# Designing a minibinder for Mini-ribonuclease 3

A tyrosine on a helix of Mini-ribonuclease 3, from an uncultured Romboutsia species, lies under a cluster of hydrophobic side chains from an 88-residue minibinder. Around it, the site spans several helices and a loop near the target's N-terminus. All structures and binding effects described here are computed rather than measured.

Target sequence: HKSAVKYVNAKAQATIIHNIENQLTEDELRIYKRGRNQKSHTSPKNADIIDYKHATGFEALIGYLYLDKNYERLDYIISEGIKIIENNM

Starting binder: QLDLNAGPLMIVRDKKDPGKVRLILAQGDAGLEIAKKLKIEELEFDKNGKPIVPDEYVVDELKLKNYILYFIYPKNISLEESLSIKIQ

Computed backbone of the complex, before any changes:
Amino acid sequence: HKSAVKYVNAKAQATIIHNIENQLTEDELRIYKRGRNQKSHTSPKNADIIDYKHATGFEALIGYLYLDKNYERLDYIISEGIKIIENNM
Amino acid sequence: QLDLNAGPLMIVRDKKDPGKVRLILAQGDAGLEIAKKLKIEELEFDKNGKPIVPDEYVVDELKLKNYILYFIYPKNISLEESLSIKIQ
Repeated sequence: HKSAVKYVNAKAQATIIHNIENQLTEDELRIYKRGRNQKSHTSPKNADIIDYKHATGFEALIGYLYLDKNYERLDYIISEGIKIIENNM
Repeated sequence: QLDLNAGPLMIVRDKKDPGKVRLILAQGDAGLEIAKKLKIEELEFDKNGKPIVPDEYVVDELKLKNYILYFIYPKNISLEESLSIKIQ
């Protein structure tokens, strides 16, 4: 037995958000877009810059839900992300 | 205005299967650096399922309905500060 450790890289996070974007509330979508469009001096060497921007937006959404204490929604978003990753093997 | 070295690294553990890690989110250079320094594939957990990490990091726990989330980030900032860098 070994624990399967799955890193969610920029491309995987972009895939998650692309698949759930239509399920976001207006506020969630606004937060995601703000994070996605944020200018950054850091860029991953092997990631598509567009994928990196989507991943940054997804991270902003996760942080927002945590800071807003919307734990039920956070649980849901994480569950959807896990389903998407497991289905796109 | 942005310091992208803050993290966090997030580890998602399945509540129903203690010790089973479902997902690791390592975002940006800071999150990836934390994952590398921890040697994430060799990461050990204490008897309560909490990741054992070097003293330079803090681990916060959040229990959700289906998961337990662990946030790992530098000792000198709060989790809120780490997350707020991304939300601005």

The tyrosine is the target's Y66. Every mutation is in the binder, and each trial is compared with the parent, the best design up to that point.

## Trial 1: V12A, L83K, I87L

Binder V12 rests on target I78, L83 on target G63, Y66 and L67, and I87 on target A60. Do these mutations raise, lower or preserve binding?

Prediction: They preserve it, and the parent stays.

A12 only grazes I78, L87 has no lasting contact, and K83 still lies against Y66 and L67. Lysine's hydrocarbon stem may stand in for leucine.

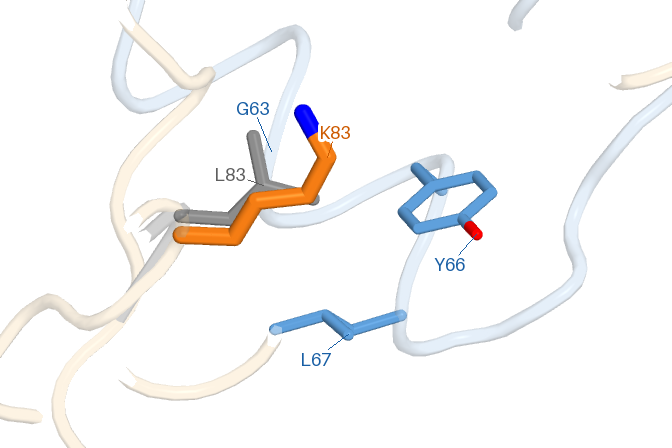
L83K beside target G63, Y66 and L67, with the old side chain gray, the new one orange and target residues blue. Dashes in these pictures mark polar contacts in a single prediction; some don't hold up in repeat predictions, and the text doesn't count them.

## Trial 2: V12I, L69V

Binder V12 and L69 both touch target I78, and L69 also reaches target L74. How does the variant fare against the parent?

Prediction: About equally, so the parent stays.

I12 keeps its contact, while the shorter V69 merely brushes I78. The added bulk at one position may offset the loss at the other.

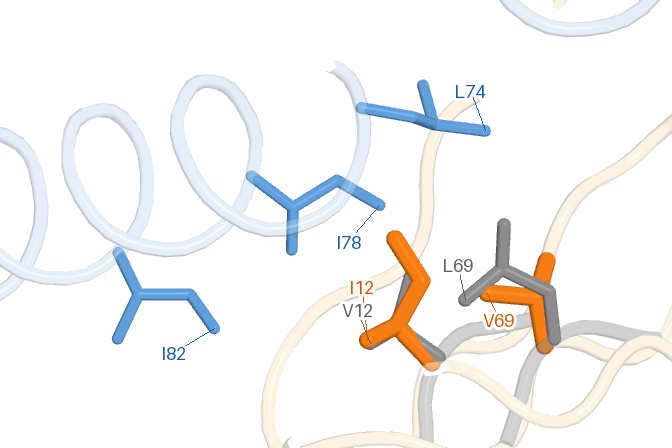
V12I and L69V with target L74, I78 and I82.

## Trial 3: L2S, L4I

Neither of these binder loop leucines makes steady contact with the target. Does replacing them reduce binding?

Prediction: No, binding holds, and the parent is unchanged.

The replacements also stay clear of the interface, which probably explains the tolerance.

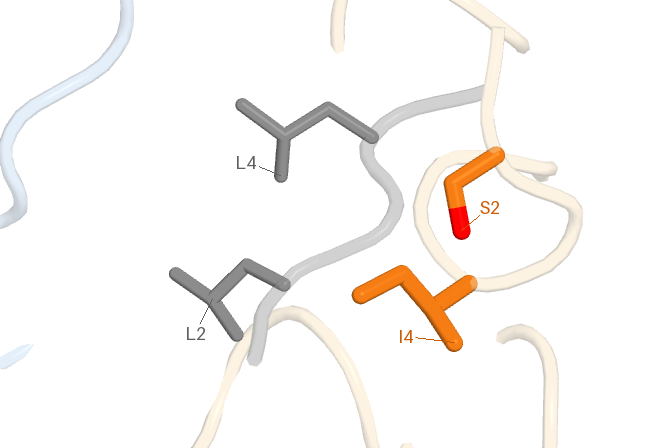
L4I and L2S, with the old binder laid onto the new pose and no target residue near enough to draw.

## Trial 4: Q27F, N66K

Binder Q27 lies against target Q13 and E59. Binder N66 hydrogen-bonds to target D75 through both backbone and side chain. What is your best estimate of the effect on binding?

Prediction: It weakens greatly, and both mutations are dropped.

The variant has no reliable placement, so its contacts cannot be read. Lysine could complement D75 in charge yet miss asparagine's hydrogen-bond geometry, but this trial alone cannot separate the mutations.

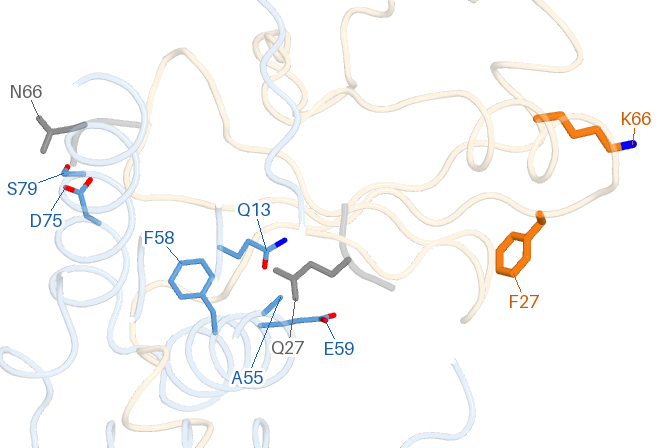
Q27F and N66K laid onto the earlier pose, near target Q13, E59 and D75.

## Trial 5: I40M, K65H

Binder I40 touches target Y7, and the backbone of binder K65 hydrogen-bonds to target D75. Is binding raised, lowered or preserved?

Prediction: Preserved, and the parent stays.

Both interactions survive. Methionine offers another nonpolar surface, and a backbone bond need not depend on the side chain.

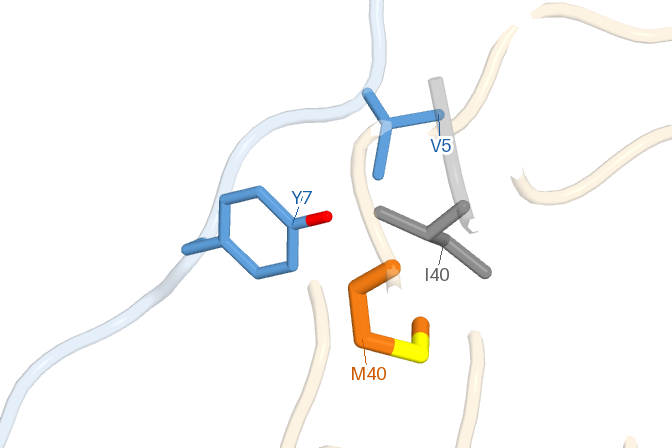
I40M with target V5 and Y7.

## Trial 6: V21K, L23I

Binder V21 has no steady partner, while L23 sits against target V8 and I82. How does this variant compare?

Prediction: It fares about equally and is set aside.

I23 keeps only I82, and K21 skims target A4. Binder R22 loses its salt bridge to target E86 but gains a backbone bond to target K6, perhaps an even trade.

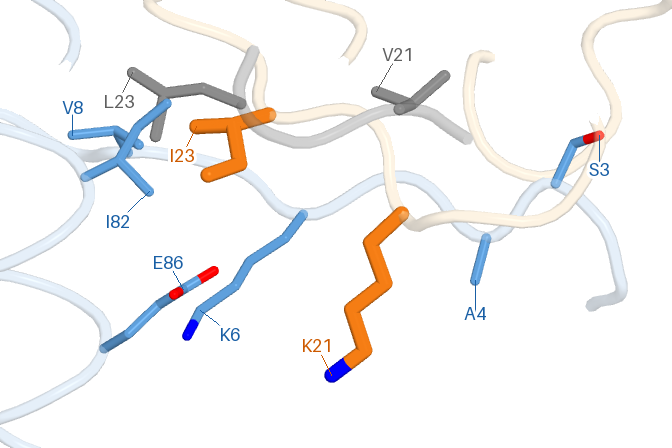
L23I and V21K near target A4, K6, V8, I82 and E86.

## Trial 7: K86A

Binder K86, on the second helix, forms a salt bridge with target E59. Does alanine reduce binding?

Prediction: No, binding holds, and the parent stays.

A86 touches target A60 instead. The salt bridge seems to add little, as is common when water competes for the charges.

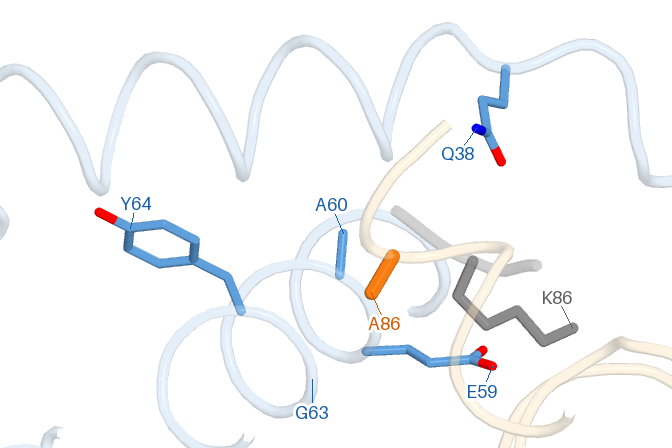
K86A with target E59, A60 and their neighbors.

## Trial 8: L64S, Q88R

Binder L64 covers target Y71, L74 and D75, while Q88 grazes target R34 and Q38. Would you expect binding to strengthen, weaken or hold?

Prediction: It holds, and the parent is kept.

S64 hydrogen-bonds to D75, possibly making up for the lost hydrophobic packing. R88 only brushes R34.

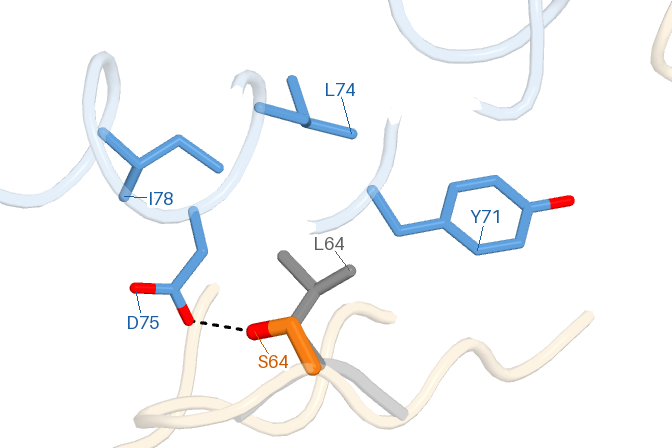
L64S with target Y71, L74, D75 and I78.

## Trial 9: Q27F, L79M

Binder Q27 touches target Q13 and E59, and binder L79 rests on target Y66. Does this pair raise, lower or preserve binding?

Prediction: It raises it, and the variant becomes the parent.

F27 lies against target E59 and I62, while M79 stays on Y66. Burying a ring against I62 is a plausible gain, though neither mutation is tested alone. Since Q27F is accommodated here, N66K becomes the likelier cause of the loss in trial 4.

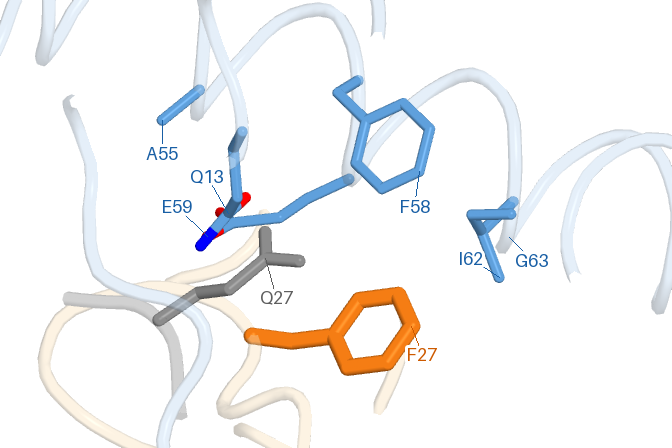
Q27F among target Q13, F58, E59 and I62.

## Trial 10: L25T, Y67F

Binder L25 now touches target Q13, F58 and I62. Binder Y67 lies along target D75, I78, S79 and I82, hydrogen-bonding to S79. How does the variant fare?

Prediction: Worse, so neither mutation is kept.

T25 leaves its former partners, touching target V8 and hydrogen-bonding to target E59. F67 keeps the packing but lacks the hydroxyl for S79. Either the lost nonpolar bulk or the lost hydrogen bond could be responsible.

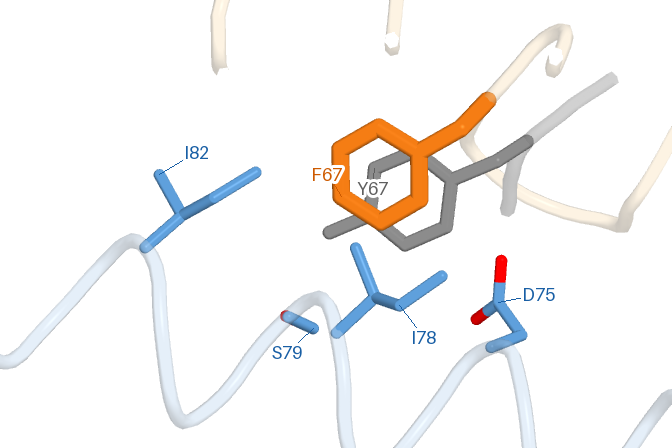
Y67F with target D75, I78, S79 and I82.

## Trial 11: R22P

Binder R22 touches target I82 and forms a salt bridge with target E86. Does proline reduce binding?

Prediction: No, it increases it, and R22P is carried forward.

P22 rests on target V5 and makes a backbone hydrogen bond with target K6, while binder K20 takes over the bridge to E86. A similar backbone bond brought no predicted gain in trial 6, so proline's stiffening of the loop, or the replacement bridge, may be what counts.

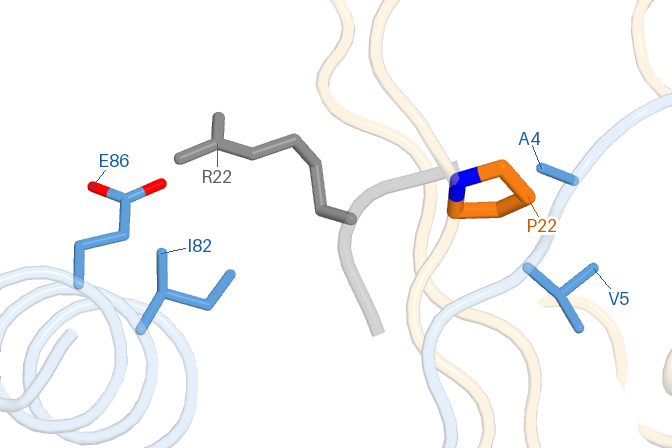
R22P with target A4, V5, I82 and E86.

## Trial 12: L25M, D29G, L43S

Binder L25 touches target Q13 and F58, D29 grazes target Y52, and L43 has no steady partner. What is your estimate for binding?

Prediction: It is preserved, and the parent stays.

M25 additionally reaches target V8, E59 and I62, while G29 and S43 make no lasting contact. The wider reach brings no net predicted gain, perhaps because glycine unsettles the binder's first helix.

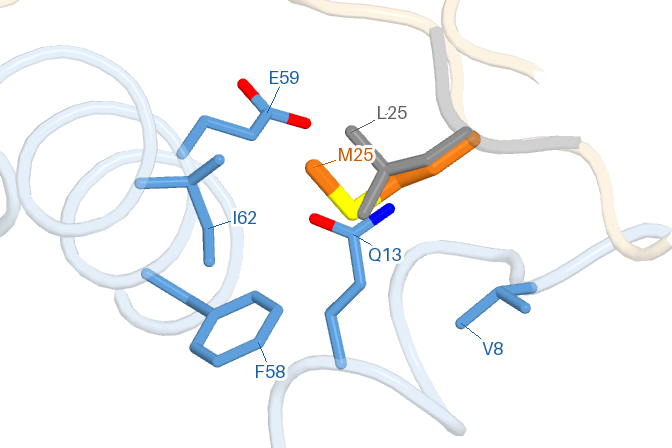
L25M with target V8, Q13, F58, E59 and I62.

## Trial 13: L23F, I34L, M79L

Binder L23 touches target K6, V8 and I82, I34 has no steady partner, and M79 rests on target Y66. Do these mutations raise, lower or preserve binding?

Prediction: They raise it, and all three pass to the new parent.

F23 keeps leucine's partners and extends to target I85 and E86. L34 stays off the interface, and the restored L79 still touches Y66. The ring's broader coverage is a plausible cause, but it is not isolated.

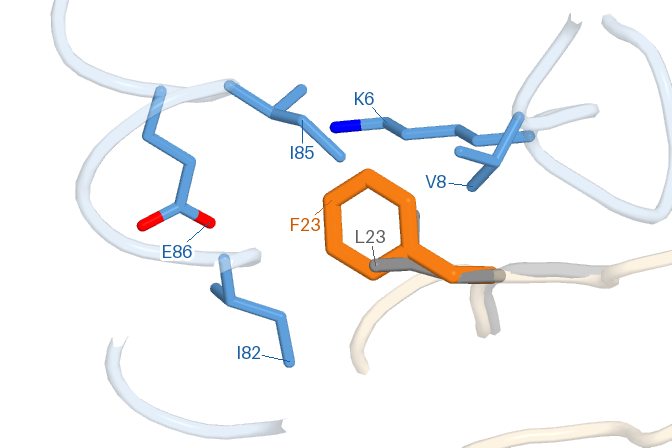
L23F with target K6, V8, I82, I85 and E86.

## Trial 14: F71M

Binder F71 lies against target Y66. How does methionine fare in its place?

Prediction: About equally, so F71 stays.

M71 also touches Y66, and binder L69 joins it there. Nonpolar bulk appears sufficient, with no need for a ring.

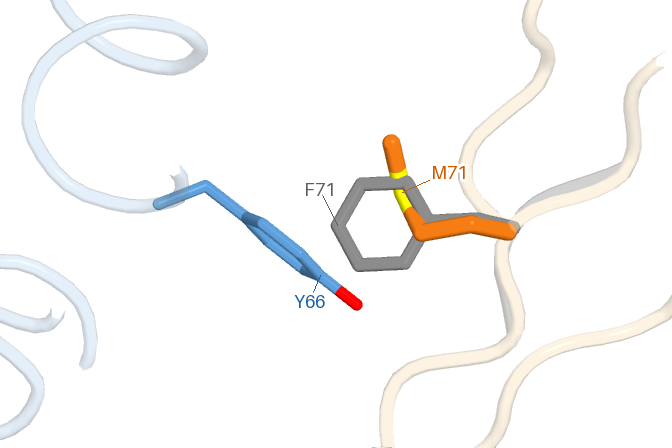
F71M beside target Y66.

## Trial 15: I24V, K65L, N66S

Binder I24 touches target V5 and Y7 and forms backbone bonds with target K6 and V8. Binder K65 grazes target D75, to which N66 hydrogen-bonds. Do these mutations reduce binding?

Prediction: Yes, greatly, and the parent stays.

No dependable pose emerges to explain the loss. Both variants that replace N66 share this result, suggesting that asparagine's fit to D75 matters, although the other mutations may contribute.

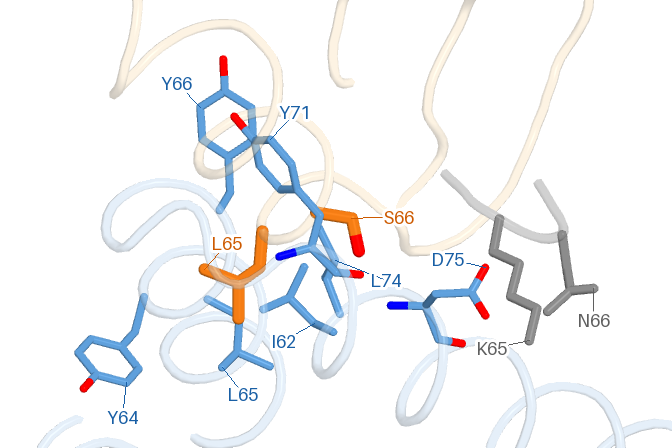
K65L and N66S laid onto the earlier pose, near target Y71, L74 and D75.

## Trial 16: F23H, F45L

Binder F23 spans target K6, V8, I82, I85 and E86, while F45 brushes target A4 and V5. Would you expect binding to strengthen, weaken or hold?

Prediction: It holds, and the parent is kept.

H23 retains V8, I82 and I85, and L45 settles against A4 and V5. A smaller, more polar ring seems to serve, though L45 may be compensating.

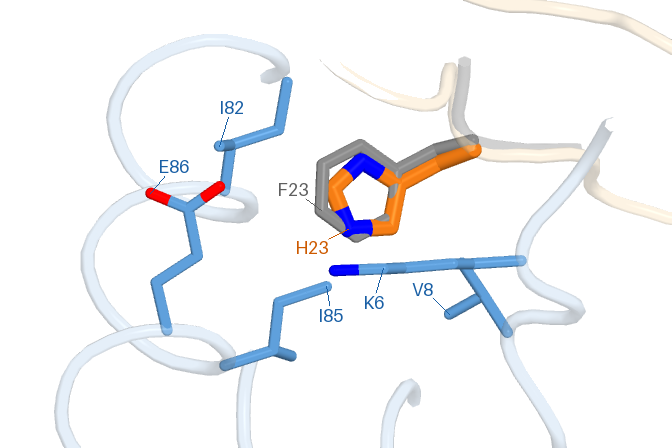
F23H with target K6, V8, I82, I85 and E86.

## The final design

The best design comes from trial 13 and is predicted to bind far better than the start, with a confidently modelled interface. It carries R22P, L23F, Q27F and I34L.

Final binder: QLDLNAGPLMIVRDKKDPGKVPFILAFGDAGLELAKKLKIEELEFDKNGKPIVPDEYVVDELKLKNYILYFIYPKNISLEESLSIKIQ

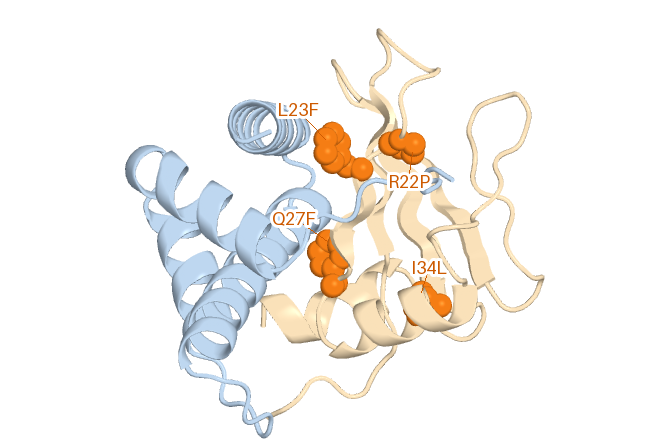
The final complex, with the target pale blue, the binder pale orange and side chains that differ from the start as orange spheres.

## What this target wants

The predictions favor a binder whose backbone pairs with target K6 and V8, here through P22 and I24. They also favor rings at binder position 23, over target V8, I82 and I85, and at position 27, against target E59 and I62, though both arrived alongside other mutations.

Target Y66 suits nonpolar cover, with leucine or methionine at binder position 79 and phenylalanine or methionine at 71. Target D75 appears to want asparagine at binder position 66, and target S79 pairs with the hydroxyl of binder Y67.

The changes to avoid, by these predictions, are replacing binder N66 and combining a small polar residue at 25 with loss of the Y67 hydroxyl. The salt bridge from binder K86 appears dispensable, and extra contacts alone do not ensure a predicted gain.